# Designing an antibody against a Sphingomonas STAS/SEC14 domain protein

The target is a STAS/SEC14 domain-containing protein from an unclassified Sphingomonas.

Target sequence: MNGTFDIVVDADRDLVVMRLAGFFDADTLGRFLAARAVAARQLRCGPNRHLSLTDISAISIQAQDMVAAFGAVLADPSFRSRRLAFVVATSLARVQLRRALGRRIDHDVAFFTDHAAAMRWLLTADARQVAA

Starting antibody Fv, numbered sequentially along each chain: VH: EVKLHQSGAELVNPGASVKISCKAPGYTFTFPRAEWVKQRPGHGLEWIGEIDLEYGETNYNEKFKDKATFTADTSSNTAYMQLSSLTSDDSAVYYCAKGKFGYWGQGTTVTVSS VL: DIELTQSPSSMYASLGERVTITCKASQDIKEAVNWFQQKPGKSPKTLIYHSDRLEDGVPSRFSGSGSGQDYSLIISSLEFEDMGIYYCLQNYKYPYTFGGGTKLELK

Modelled complex:
Amino acid sequence: MNGTFDIVVDADRDLVVMRLAGFFDADTLGRFLAARAVAARQLRCGPNRHLSLTDISAISIQAQDMVAAFGAVLADPSFRSRRLAFVVATSLARVQLRRALGRRIDHDVAFFTDHAAAMRWLLTADARQVAA
Amino acid sequence: EVKLHQSGAELVNPGASVKISCKAPGYTFTFPRAEWVKQRPGHGLEWIGEIDLEYGETNYNEKFKDKATFTADTSSNTAYMQLSSLTSDDSAVYYCAKGKFGYWGQGTTVTVSS
Amino acid sequence: DIELTQSPSSMYASLGERVTITCKASQDIKEAVNWFQQKPGKSPKTLIYHSDRLEDGVPSRFSGSGSGQDYSLIISSLEFEDMGIYYCLQNYKYPYTFGGGTKLELK
């Protein structure tokens, strides 16, 4: 029941796809963050201009200190994506994740149960991206 | 050495339409997005827009939204741009690019006869 | 739209000379700058992406730099084959826009 993760970069789409599953401990979280930093170097866009798809549909209930640690990761501006789509197994996970994201939630974060729907949302032009 | 192949030169009448193709080589690695660029003497380079060949999502430069229509055939890795209601202002060389502008087609010259 | 102003619009330079071409954006574009070379009758060829990343197969005499609104393409030692027109492009925000070009000619 050990935590696992997978990170794939689609540089052509400025996209990072992350899958997290199982039960995370501090060591697994540390390895995930190191791997994400390495993967991010494959991006061909500027800082914070990437898209993120994070699939947590297979994630287990985490210990409270690990929930807090994930919250801190999501709050870190150094890897904040331009848009963030979550793929979740249930609507309850959506509510819990929305709480963890706090006041960051607006038009740049969305929740899905279907990978293709998440991708279509990420790839749709955002009218607010039009240059002033 | 990815080289994109565009369809040949077009000589067309005012008011007509033309459809330009852009095909990536037949290797298994693909670039899911294609960019379209217009070049006219004295006007430099202008970005027309882009299409994601896998999902069909498009982003148009507002200047060209009533002029250009993008489509794609994912199975043949081919992007298409149709230019409609042609006028002399549409006479130009049109390029496709893929891989975030890393790979360019050879260009397609469109000449609208007067 | 984000405007890119290239300078100079044209220039003459000697073989072996260091050449600098600049691209100034109307707002911060976060290093989302690409540089292209276009020779007469040819399609553009990518030299630099993400401000300072050299594209594969491009000679090491080419380099890029800059941040914020100010970016440069540098040719450390001009060669005969480097004649042509150079363009910058921003792909930070839609619509993507090109600079006006810099024509580089040998003396």

Every structure and outcome here is a computed prediction, and no binding has been measured.

## Heavy-chain P32F + light-chain Y94E

The starting antibody has no reliable placement on the target, so neither original residue has known partners. What does an aromatic ring in CDR-H1 do alongside an acid in CDR-L3?

Computed binding goes down. The placement stays uncertain, leaving no contacts to explain why.

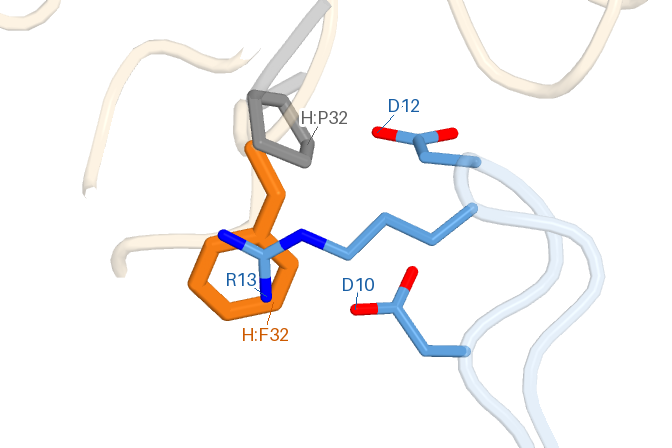
Heavy-chain P32F near the target's D10, D12 and R13, with the old side chain gray, the new one orange and target residues blue. In every panel, a dashed line is a polar contact in that particular model; a bond that most other predictions lack is treated as absent in the text.

## Heavy-chain Y55S + K100R

With contacts still undefined, what comes of shrinking a CDR-H2 tyrosine and trading a CDR-H3 lysine for arginine?

The pair is predicted to be deleterious. Again no dependable pose emerges, and the starting design remains the incumbent, the best so far.

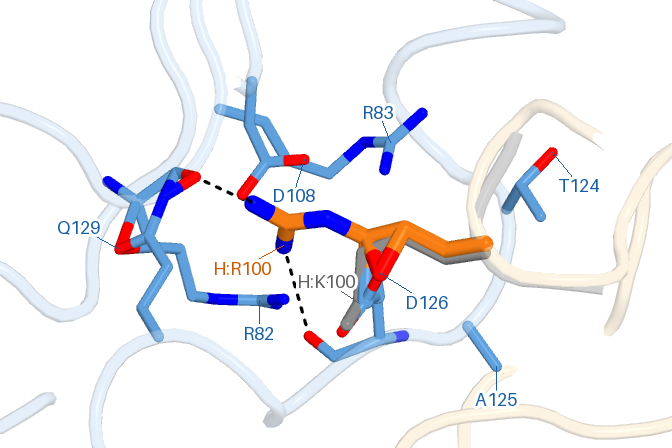
Heavy-chain K100R with the target's R82, R83, D108 and D126, the old binder laid onto the new pose.

## Heavy-chain G102R + light-chain K93A

Neither old residue has an established partner. What if CDR-H3 gains a positive charge while CDR-L3 loses one?

Computed binding rises sharply, and this variant becomes the incumbent. A defined pose appears, with heavy-chain R102 against the target's R44 despite their like charges, and light-chain A93 grazing the target's Q129. Removing the lysine may ease the approach to an arginine-rich surface, but neither swap is tested alone.

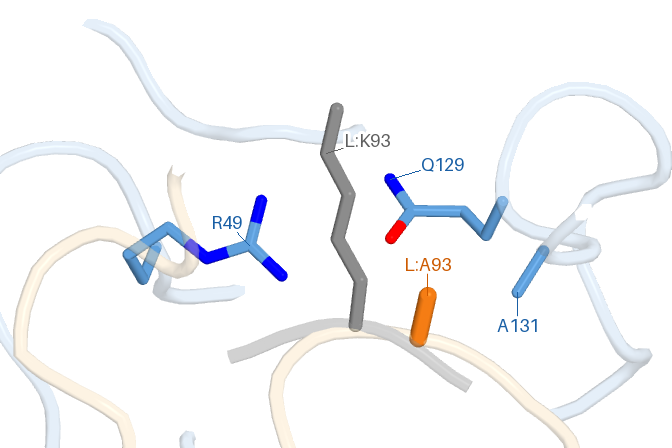
Light-chain K93A beside the target's R49, Q129 and A131.

## Light-chain A32E + Y94Q

A32 in CDR-L1 has no lasting contact, while Y94 rests on the target's A125. How do two polar replacements fare?

They are predicted to be deleterious. Yet E32 forms a salt bridge with the target's R49 and a hydrogen bond to its G46 backbone, while Q94 leaves A125 to lie against and hydrogen-bond with the target's R128. These bonds may not repay the cost of shedding water and losing the ring's packing.

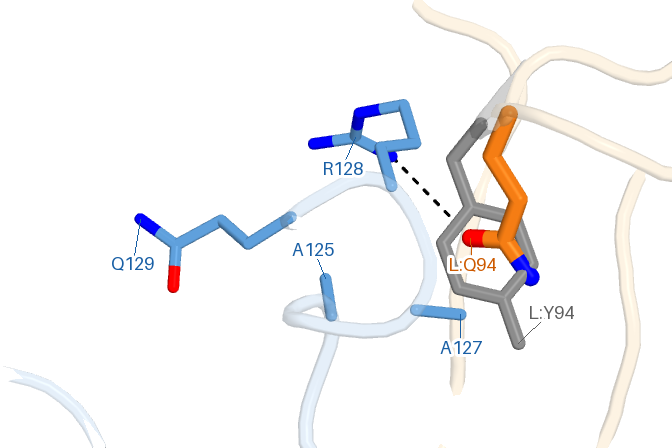
Light-chain Y94Q with the target's A125, A127, R128 and Q129.

## Heavy-chain F31Y + R102L + light-chain Y92V

Heavy-chain F31 lies against the target's D12, and R102 against its R44. Light-chain Y92 leans on the target's R49 and hydrogen-bonds to it through the binder's backbone. What happens when all three change?

Computed binding falls steeply. Y31 and V92 only brush their partners, and L102 holds none. Light-chain H50 picks up the target's C45, but heavy-chain E57 loses its R120. Valine probably covers an arginine less well than tyrosine does, though the blame cannot be divided.

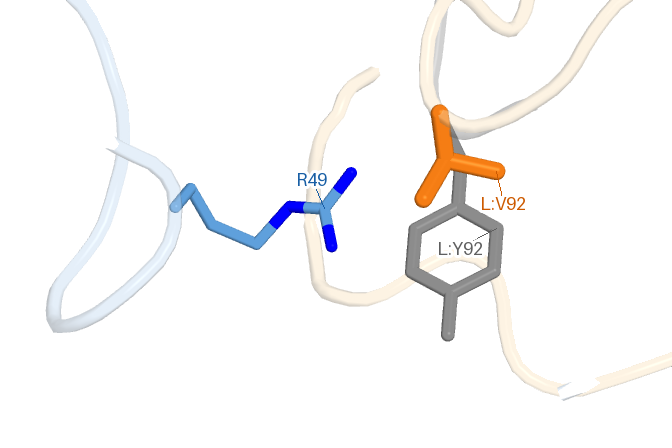
Light-chain Y92V next to the target's R49.

## Heavy-chain K100F + light-chain R53I

Heavy-chain K100 forms a salt bridge with the target's D14 and touches its D12 and R44. Light-chain R53, in CDR-L2, skims the target's L43, R44 and C45. What does making both hydrophobic do?

The change is predicted to be deleterious. The pose shifts, with F100 retaining only R44 and I53 meeting the target's R41. Losing the charge pair with D14 is a plausible cause.

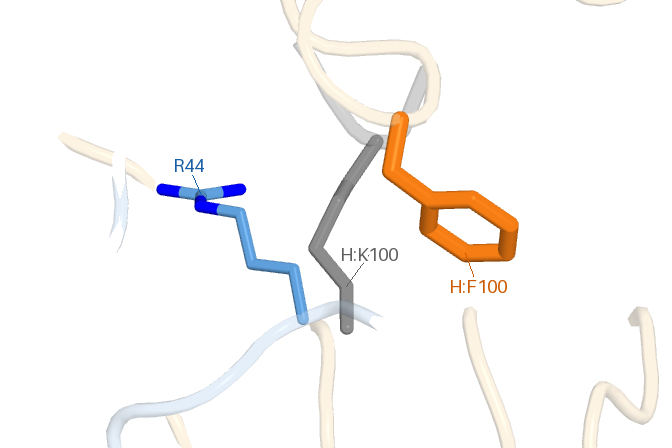
Heavy-chain K100F and the target's R44, the old binder laid onto the new pose.

## Heavy-chain R33W + K100F

R33 in CDR-H1 sits against the target's like-charged R13, and K100 pairs with its D14. How do aromatics serve in their places?

Computed binding drops heavily, and the antibody no longer docks reliably. The previous variant still finds a pose with K100F, so the bulky tryptophan may add harm, though this comparison does not isolate it.

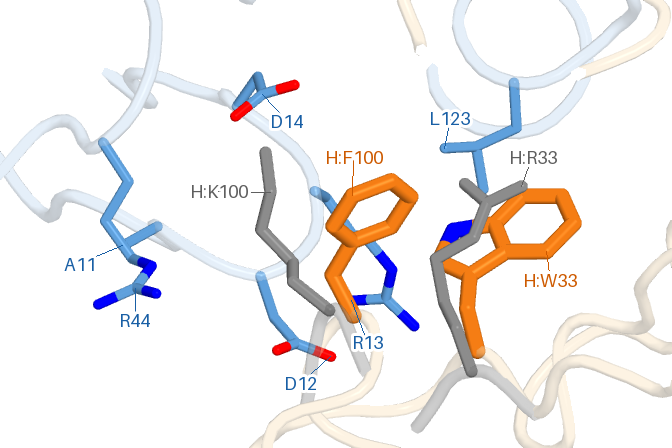
Heavy-chain K100F + R33W near the target's D12, R13, D14 and R44, the variant laid onto the incumbent's pose.

## Heavy-chain Y55S + E57R + light-chain Y94F

Heavy-chain Y55 spans the target's R13, A116, M119, R120 and L123. E57 touches the same R120 and L123 and hydrogen-bonds to the target's T124, while light-chain Y94 meets its A125. What follows from a smaller side chain, a reversed charge and a lost hydroxyl?

This variant is predicted to be strongly deleterious, and its placement becomes uncertain. Serine presumably cannot cover the helical patch that tyrosine fills, and arginine may repel R120.

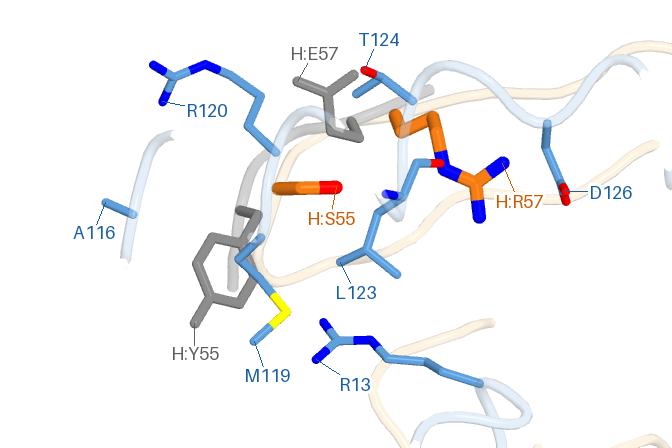
Heavy-chain Y55S + E57R with the target's R13, A116, M119, R120, L123 and T124.

## Heavy-chain R102W + light-chain R53Y

Heavy-chain R102 presses on the target's R44, and light-chain R53 lightly meets its L43 to C45 loop. What if rings replace both arginines?

Computed binding goes far down, with no trustworthy pose left. Aromatic rings can stack on arginine, but there may be too little room here.

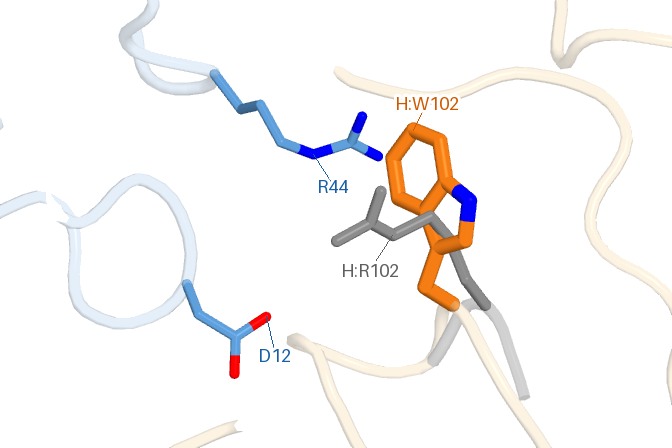
Heavy-chain R102W near the target's D12 and R44, the variant laid onto the incumbent's pose.

## Heavy-chain E57V + R102A

E57 contacts the target's R120 and L123 and hydrogen-bonds to its T124, while R102 adjoins its R44. What do two small nonpolar residues bring?

The pair is predicted to be beneficial and becomes the incumbent. V57 fits against all three of the glutamate's partners, and heavy-chain N59 gains a hydrogen bond to the target's L123 backbone. A102 makes no persistent contact, so arginine is not essential there. Valine may suit the partly nonpolar patch, while alanine may relieve repulsion without the bulk of leucine or tryptophan.

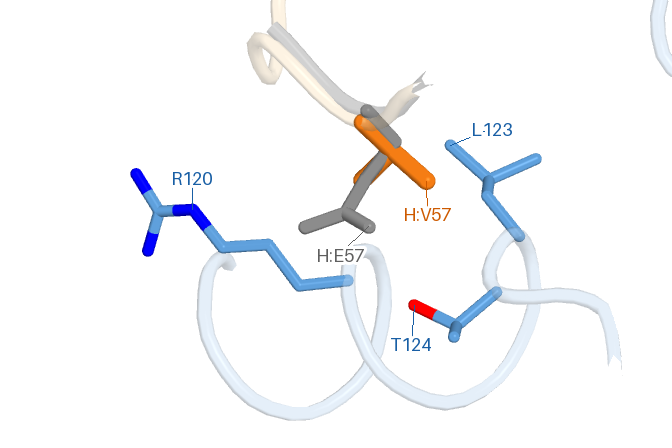
Heavy-chain E57V against the target's R120, L123 and T124.

## Heavy-chain E54Y + G99N

E54 in CDR-H2 makes a salt bridge with the target's R13, and G99 in CDR-H3 just reaches its D12 and R44. How does the interface take larger, neutral residues?

Computed binding declines. Y54 only grazes R13. The N99 backbone hydrogen-bonds to D12 and heavy-chain R33 settles against it, but heavy-chain K100 loses its own backbone bond there. With one hydrogen bond traded for another, the missing salt bridge is the likelier cost.

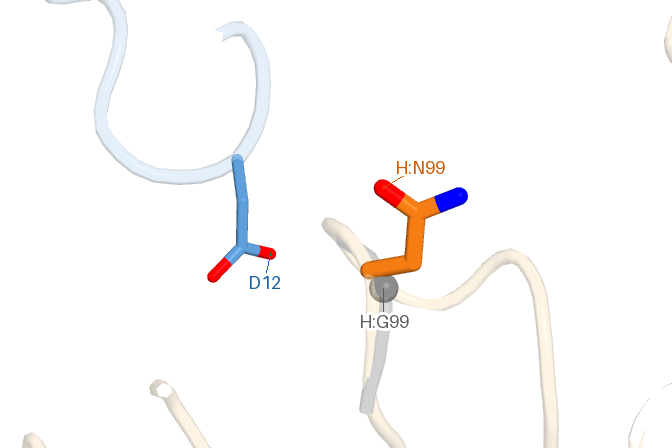
Heavy-chain G99N beside the target's D12.

## Heavy-chain F29K + F31I + L53I

F31 rests on the target's D12, while F29 in CDR-H1 and L53 in CDR-H2 have no regular partners. What comes of changing them together?

Computed binding goes up, and all three swaps enter the incumbent. I31 keeps the D12 contact, and K29 and I53 remain without partners. Heavy-chain K100 now nestles against the target's D14, while heavy-chain P32 and R33 lose contacts with D12. These shifts do not clearly explain the gain, which may reflect loop shape.

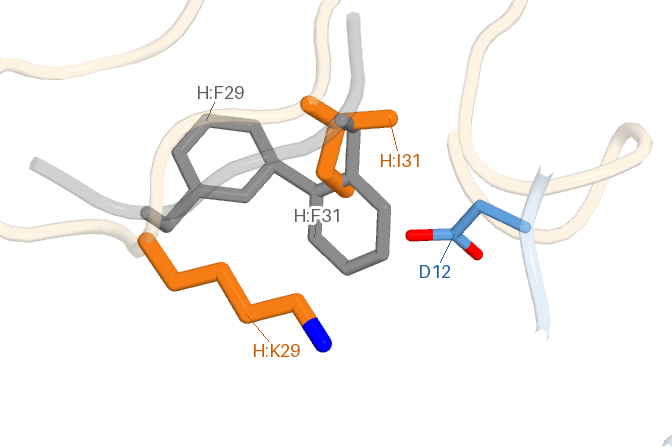
Heavy-chain F31I + F29K with the target's D12.

## Heavy-chain D52E + light-chain R53P

Heavy-chain D52 pairs with the target's R13 and touches its L123, while light-chain R53 brushes its L43 to C45 loop. What do a longer acid and a proline do?

The predicted effect is severely deleterious. E52 preserves both contacts, but P53 has none. Heavy-chain I31 loses the target's D12, although heavy-chain K100 gains a hydrogen bond to its R44 backbone. These changes hardly account for so large a drop; proline may distort CDR-L2, or the longer acid may displace CDR-H2.

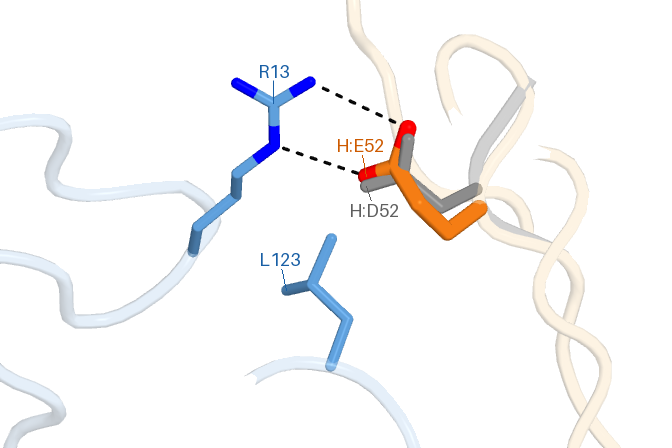
Heavy-chain D52E with the target's R13 and L123.

## Heavy-chain G99E + light-chain Y49P

Heavy-chain G99 is at the fringe of the target's D12 and R44, and light-chain Y49, a framework residue, lies against that R44. How do an acid and a proline compare?

Computed binding goes down. E99 touches D12 and bonds to it through the binder's backbone, and light-chain H50 gains a hydrogen bond to the target's G46 backbone. However, P49 gives up R44 and heavy-chain I31 loses D12. The missing ring may matter, as may crowding where glycine left room.

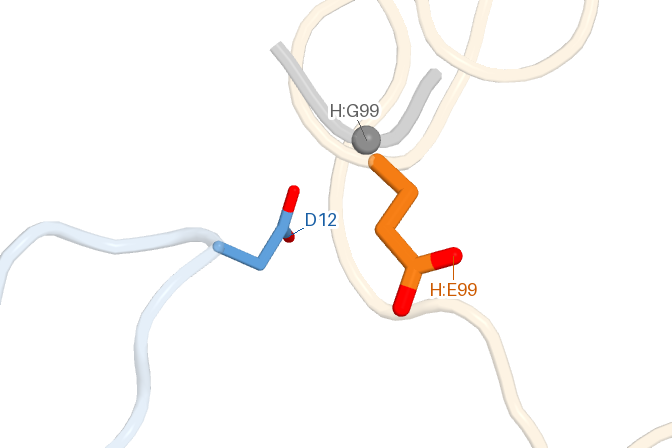
Heavy-chain G99E beside the target's D12.

## The final design and what the target wants

The best design carries heavy-chain F29K + F31I + L53I + E57V + G102A and light-chain K93A. Its predicted binding is far better than the start's, and its interface is confidently modelled.

Final sequence: VH: EVKLHQSGAELVNPGASVKISCKAPGYTKTIPRAEWVKQRPGHGLEWIGEIDIEYGVTNYNEKFKDKATFTADTSSNTAYMQLSSLTSDDSAVYYCAKGKFAYWGQGTTVTVSS VL: DIELTQSPSSMYASLGERVTITCKASQDIKEAVNWFQQKPGKSPKTLIYHSDRLEDGVPSRFSGSGSGQDYSLIISSLEFEDMGIYYCLQNYAYPYTFGGGTKLELK

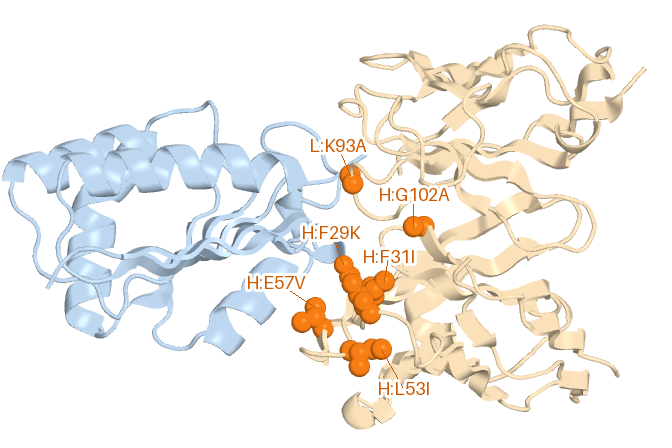
The final complex, with the target pale blue, the binder pale orange and side chains that differ from the start as orange spheres.

The predictions favor a binder that answers the target's charges. Heavy-chain D52 and E54 pair with the target's R13, heavy-chain K100 with its D14, and light-chain E55 with its R44.

They also favor broad packing on the target's A116 to L123 helical patch, supplied by an aromatic at heavy-chain 55 and a compact hydrophobe at 57, with N59 bonding to the target's backbone nearby. Heavy-chain I31 covers the target's D12, and light-chain Y49, Y92 and Y94 cover its R44, R49 and A125, respectively. Small residues suit heavy-chain 99 and 102 and light-chain 93.

Since every swap comes in combination, the warnings are inferences. The predictions argue against bulky replacements in CDR-H3, prolines in or beside CDR-L2, and giving up the existing salt bridges or tyrosine packing, even when new hydrogen bonds appear in return.